The binder covers a surface of the target, a DUF2007 domain-containing protein from Erysipelotrichaceae, made up of β-strands, adjoining loops and neighboring helices. It is an 83-residue minibinder that meets this surface with its second and third helices.

Target sequence: MLTIFNRTVVFMTYNEENMRKACFSLEHCNIDYILKTTKIADVYAKDEGLQIAYKVYVRKDKANEAQACIHKALFDED

Starting binder: SLREKLAELKKMLEELKKMKSKKEKKALAREIMSKMLEVNEEVEKLEEAIEEAGEAGEEAKEEVKEITAMLFYISDEIMKALQ

Backbone model:
């Protein structure tokens, strides 16, 4: 069971499309995940408000498998 | 320290932007992403300690937010560099 005590981040992004691709890839690899969204101040634009930030968590013992799955979806197109 | 690790990540990102080989770019991108996730683990542990400290942790809280925002920035710069 995925909990706050046994989880780790495997992907983080401000980009909704990349977040969706990562989550979709984990579903296809049959890896349980939690998506956490927050609002973060943009340190590079003084007059802009908060940005939506995405973190994807999986169980620690699935982290390497999850990263491989996500990286294939985002970086590779065999 | 977290700031030193972040500075190293920024240097690696600048190296990534200069690369012309797609194969080499993808390899370095994976390395940077892996190191970023390690830094984020340290950040999240520090966030927990800050929350437990209450008012004593307020100054560190702003520093941690700044570092977190930088990690997101680096992540998205990697994605742009691979396009």
């Amino acid at each position: 069971m995925l909990t706050i005590f046994n989880r780790t981040v495997v992907f983080m992004t401000y980009n909704e499309e990349n977040m969706r691709k990562a989550c979709f890839s984990l579903e296809h690899c049959n890896i349980d995940y939690i998506l956490k969204t927050t609002k973060i101040a943009d340190v590079y634009a003084k007059d802009e408000g908060l940005q939506i930030a995405y973190k994807v968590y999986v169980r620690k013992d699935k982290a390497n498998e999850a990263q491989a799955c996500i990286h294939k979806a985002l970086f590779d197109e065999d | 320290s977290l700031r030193e690790k972040l500075a190293e990540l920024k240097k690696m990102l600048e190296e990534l932007k200069k690369m012309k080989s797609k194969k080499e770019k993808k390899a370095l991108a994976r390395e940077i992403m892996s190191k970023m996730l390690e830094v984020n683990e340290e950040v999240e542990k520090l966030e927990e300690a800050i929350e437990e400290a209450g008012e004593a942790g307020e100054e560190a809280k702003e520093e941690v937010k700044e570092i977190t925002a930088m990690l997101f920035y680096i992540s998205d710069e990697i994605m742009k560099a691979l396009q």

All structures and changes in binding described here are computed, and none is confirmed by measurement. Each variant is made from the best design so far, called the reference, and compared with it. Mutations always refer to the binder.

## Position 73

Is the Y73R variant a stronger or weaker binder than the starting design? A stronger one, by prediction. The helix 3 tyrosine rests against target Y44. Arginine keeps that contact, adds a hydrogen bond to the same residue's backbone and forms a salt bridge with target D42. A long, positive side chain plausibly suits this acidic loop, although neighboring contacts also shift. Y73R becomes the reference.

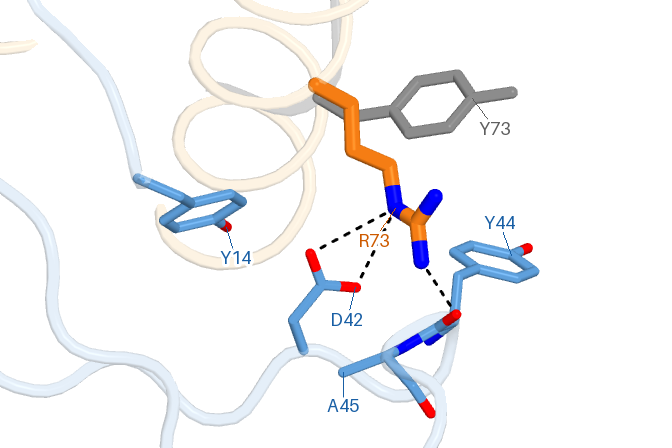
Y73R beside target Y14, D42, Y44 and A45, with the old side chain gray, the new one orange and target residues blue. In every panel, a dashed line is a polar contact in that particular model; the text follows the consensus of the predictions, so the two can differ.

## Positions 41 and 75

Does E41D/S75K leave predicted binding better or worse? Far worse. On helix 2, the shorter aspartate keeps the hydrogen bond to target T8 but loses the one to the backbone of target V9. On helix 3, lysine retains serine's bond to the target M12 backbone and presses against target F11, while other binder contacts with target F11 and F75 disappear. Lost reach or crowding could be responsible.

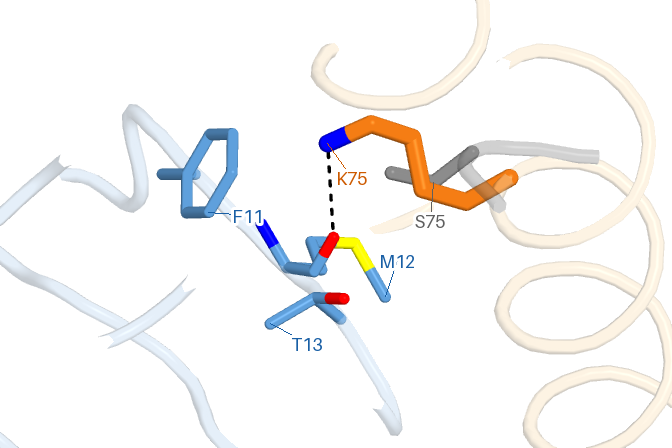
S75K with target F11, M12 and T13.

## Position 34

Does S34T reduce the computed affinity? No, it stays about the same. Serine and threonine both just graze target Q67 from helix 2, so the extra methyl group probably has little to engage. The reference is unchanged.

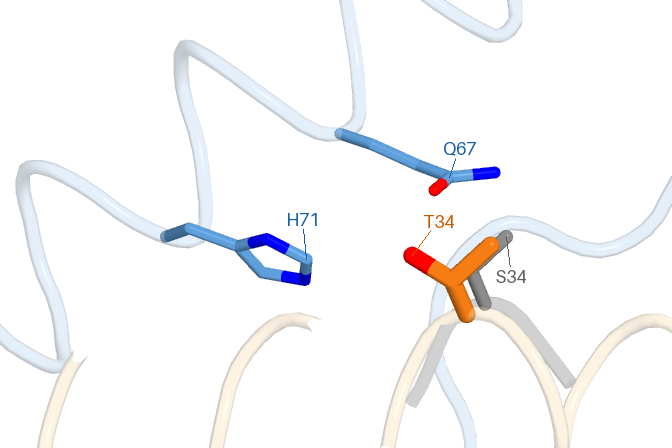
S34T near target Q67 and H71.

## Positions 37 and 76

Would L37A/D76E be expected to bind less well than the reference? Yes, less well. The helix 2 leucine lies against target V9, V10, M12 and Q67, whereas alanine hardly reaches the surface. On helix 3, glutamate preserves aspartate's hydrogen bonds to target T13 and the Y14 backbone, and adds packing against that tyrosine. Losing leucine's hydrophobic bulk is a likely cost, but the glutamate may contribute too.

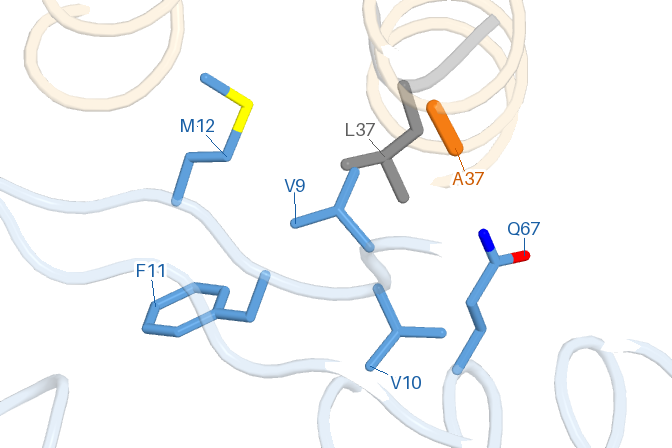
L37A with target V9, V10, F11, M12 and Q67.

## Position 82

Does L82R gain or lose predicted affinity? Neither, it is roughly conserved. Near the end of helix 3, arginine maintains leucine's contact with target F75 and adds hydrogen bonds to target N18 and the L74 backbone. It also brings positive charge close to target K21, which may offset those bonds. The mutation is not kept.

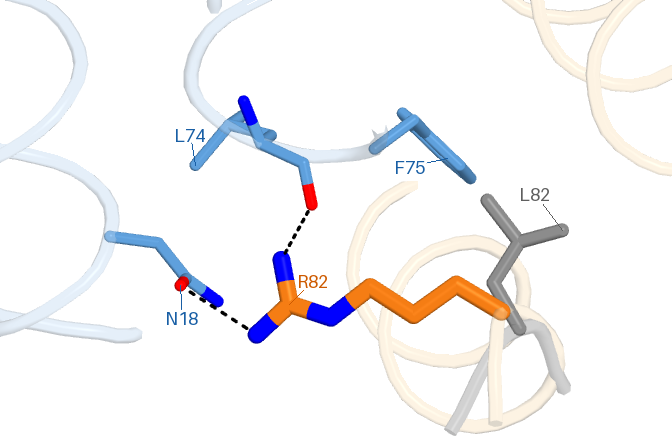
L82R with target N18, L74 and F75.

## Positions 36 and 44

Is M36F/E44Y modelled as a stronger or weaker binder? A much weaker one. Both sites are on helix 2. Phenylalanine touches target M12 as methionine does, but binder L37 loses its hold on target V9 and M12. Replacing the glutamate removes a salt bridge to target K55 and a hydrogen bond to target Y57, and tyrosine bonds to the target I4 backbone instead. Both the lost charge pair and the bulky rings are plausible causes.

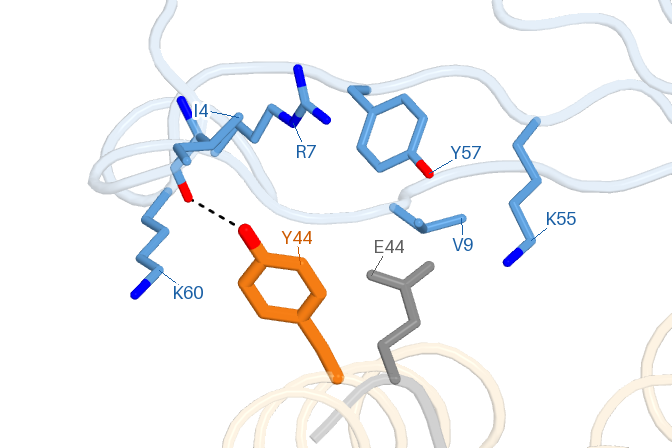
E44Y among target I4, R7, V9, K55, Y57 and K60.

## Positions 33 and 44

Is binding predicted to be better or worse with M33V/E44V? Far worse. At position 33 on helix 2, methionine's contact with target F11 gives way to valine's with target H71 and F75. Valine at 44 makes no lasting contact, abandoning target K55 and Y57. Two different replacements of binder E44 now accompany large losses, suggesting that its charge and reach matter, though neither is tested alone.

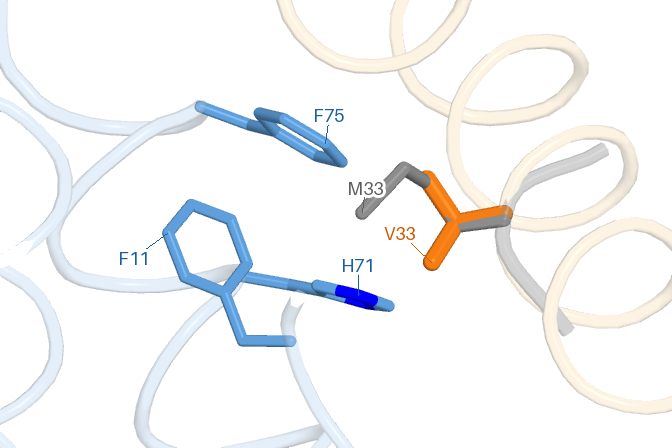
M33V with target F11, H71 and F75.

## Positions 40 and 71

Does N40T/L71W lower the predicted affinity? Yes, sharply. The helix 2 asparagine lies against target M12 and hydrogen-bonds to target K55; threonine gives up both and touches target V9. On helix 3, tryptophan takes over leucine's contact with target M12, while binder M36 loses its own. The missing hydrogen bond may hurt, as may a large ring in a shared space.

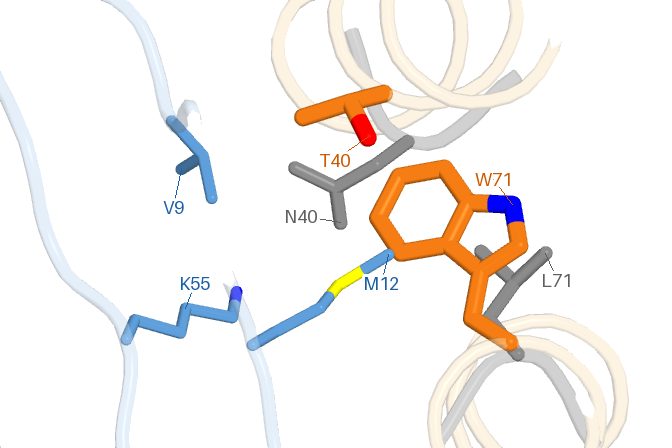
N40T/L71W around target V9, M12 and K55.

## Positions 36 and 79

Would M36L/M79I be expected to bind less well? No, it should bind better. Leucine preserves the helix 2 contact with target M12. On helix 3, isoleucine stays against target F11 and exchanges target L74 and F75 for N18. Branched side chains are less flexible than methionine and may cost less to fix in place, but the contacts offer no clear explanation and neither mutation can claim the credit. Both join Y73R in the new reference.

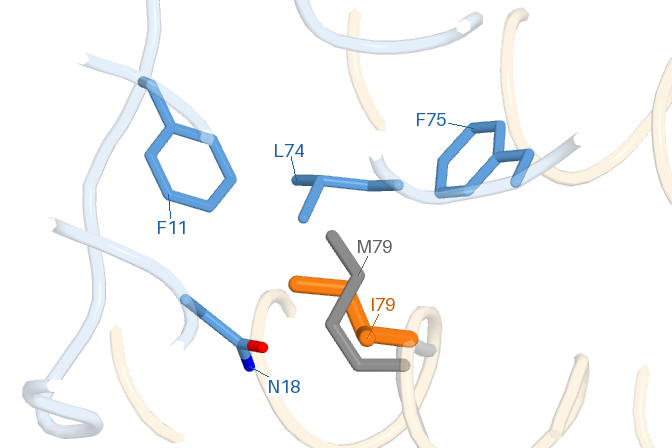
M79I with target F11, N18, L74 and F75.

## Position 69

Does A69I gain or lose affinity in the model? Neither, it holds about level. The helix 3 alanine touches target D42 and hydrogen-bonds through its backbone to target Y14. Isoleucine loses that bond but adds packing against target I40, perhaps an even trade. The reference keeps alanine.

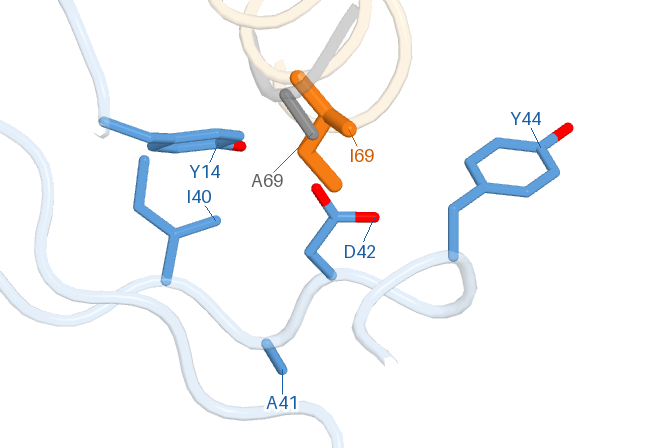
A69I with target Y14, I40, A41, D42 and Y44.

## Position 34 again

Is S34A predicted to be a stronger or weaker binder? Neither, it is about equivalent. Alanine brushes target Q67 just as serine does, so the hydroxyl seems dispensable. With the threonine result, this suggests a peripheral site that tolerates small residues. Serine stays.

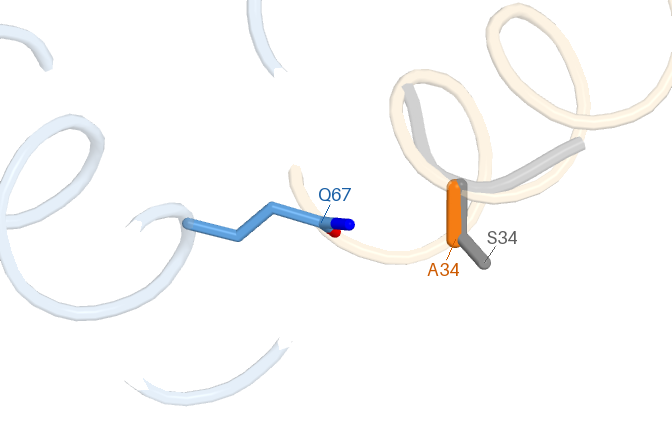
S34A near target Q67.

## Positions 70 and 72

Does M70K/F72W leave computed binding better or worse? Far worse. Both sites lie on helix 3. Lysine loses methionine's contact with target Y44 and finds no stable partner. The phenylalanine nestles among target M12, T13, Y14, I40, A53, Y54 and K55. Tryptophan gains a hydrogen bond to the target Y54 backbone but loses target I40, and binder L71 separates from target M12. The larger ring may fit this pocket poorly, though the lysine could share the blame.

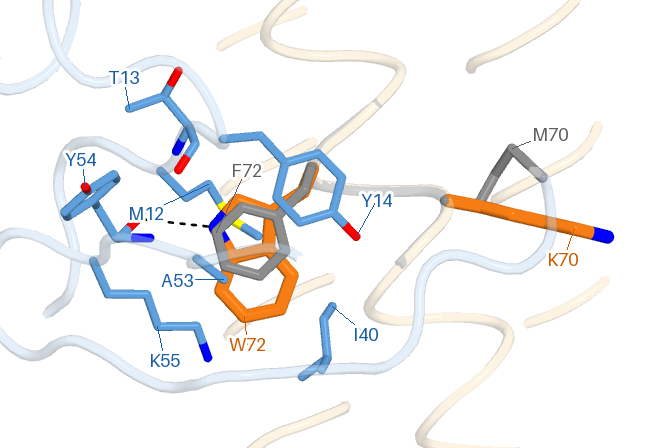
F72W/M70K with target M12, T13, Y14, I40, A53, Y54 and K55.

## Position 71

Does L71N reduce the predicted affinity? No, it is essentially unchanged. Asparagine makes only glancing contact with target M12, so leucine's packing there appears expendable. The earlier N40T/L71W loss therefore more likely reflects the change at 40, tryptophan's bulk, or both. Leucine remains in the reference.

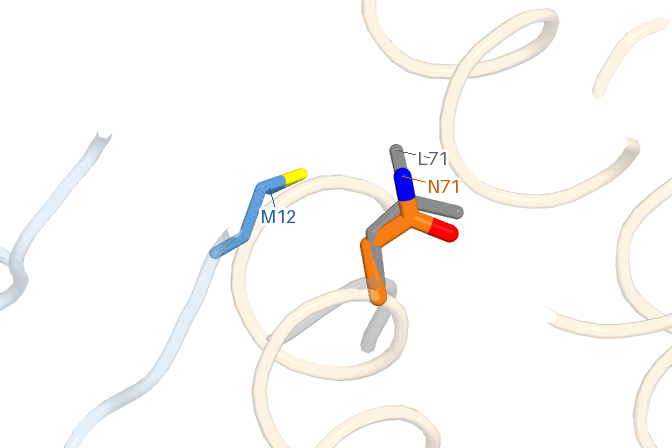
L71N beside target M12.

## Position 73 again

Would R73L be expected to bind less well? No, about as well. Leucine gives up the salt bridge to target D42 and the contacts with target Y44, settling against target Y14 instead. Hydrophobic packing may compensate. Despite arginine's earlier gain, its salt bridge does not appear essential. Arginine is retained.

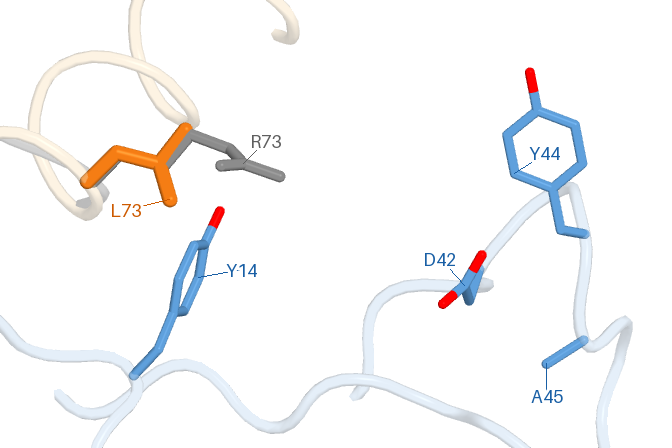
R73L with target Y14, D42, Y44 and A45.

## Positions 69 and 73

Does A69P/R73Y gain or lose computed affinity? Neither, it stays about equal. Proline keeps the backbone hydrogen bond to target Y14 and touches target I40 in place of D42. Tyrosine rests on target Y44 without arginine's polar bonds. Since tyrosine ranks below arginine in the first comparison, proline or the intervening M36L/M79I may make up the difference. The pair is not adopted.

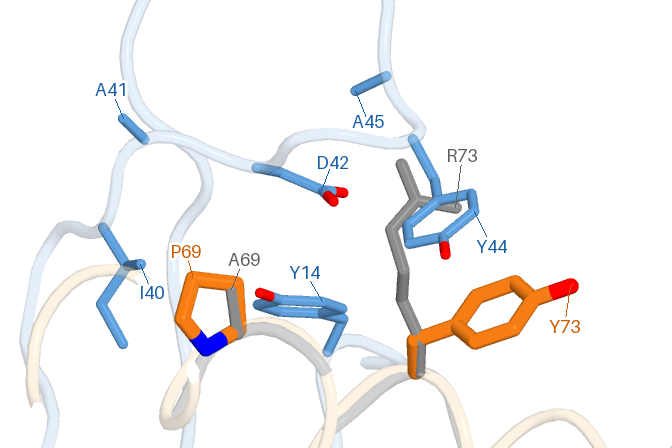
A69P/R73Y with target Y14, I40, A41, D42, Y44 and A45.

## Positions 36 and 76

Is L36G/D76E a stronger or weaker binder by prediction? A weaker one. Glycine removes the packing against target M12 and may also loosen helix 2. Glutamate again keeps the hydrogen bonds to target T13 and Y14, though binder A69 loses its bond to the latter. Both D76E variants also strip away a leucine, so the glutamate's own effect remains unresolved.

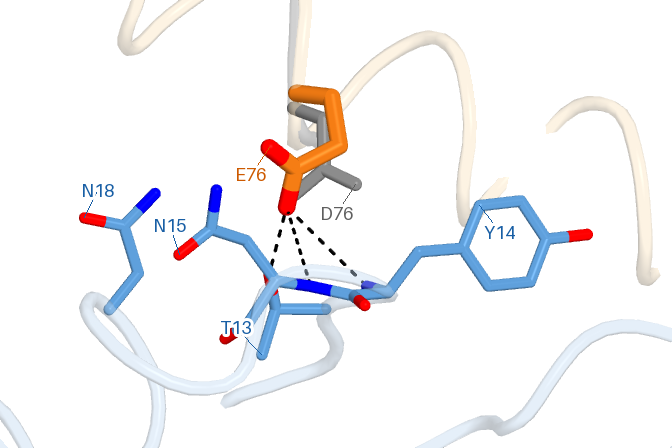
D76E with target T13, Y14, N15 and N18.

## What the target favors

The best design overall is Y73R/M36L/M79I. It is predicted to bind far better than the start, with a confidently modelled interface.

Final binder: SLREKLAELKKMLEELKKMKSKKEKKALAREIMSKLLEVNEEVEKLEEAIEEAGEAGEEAKEEVKEITAMLFRISDEIIKALQ

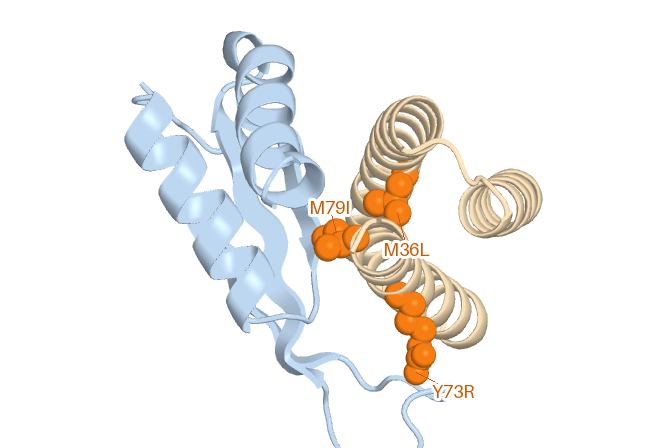
The final complex, with the target pale blue, the binder pale orange and the side chains that differ from the start as orange spheres.

The predictions favor a hydrophobic center around target M12, with medium-sized aliphatic side chains at binder positions 36 and 37 and phenylalanine at 72 in the adjoining pocket. Isoleucine at 79, adopted together with leucine at 36, covers target F11, while binder M33, I78 and L82 lie against target F75.

Around this center, they favor polar side chains that reach their partners: binder N40 and E44 for target K55, binder E41 for target T8, and binder S75 and D76 for the target stretch from M12 to Y14. Arginine at 73 suits the loop bearing target D42, although leucine does about as well in the improved design. Binder positions 34, 69 and 82 tolerate the substitutions tried, and 71 accepts asparagine.

The changes to be wary of are shrinking binder 36 or 37, placing larger rings at 36, 71 or 72, replacing or shortening the polar residues at 40, 41 and 44, and putting lysine at 70 or 75. These warnings all come from paired mutations, so each position's share is inferred. Extra hydrogen bonds alone do not ensure a predicted gain.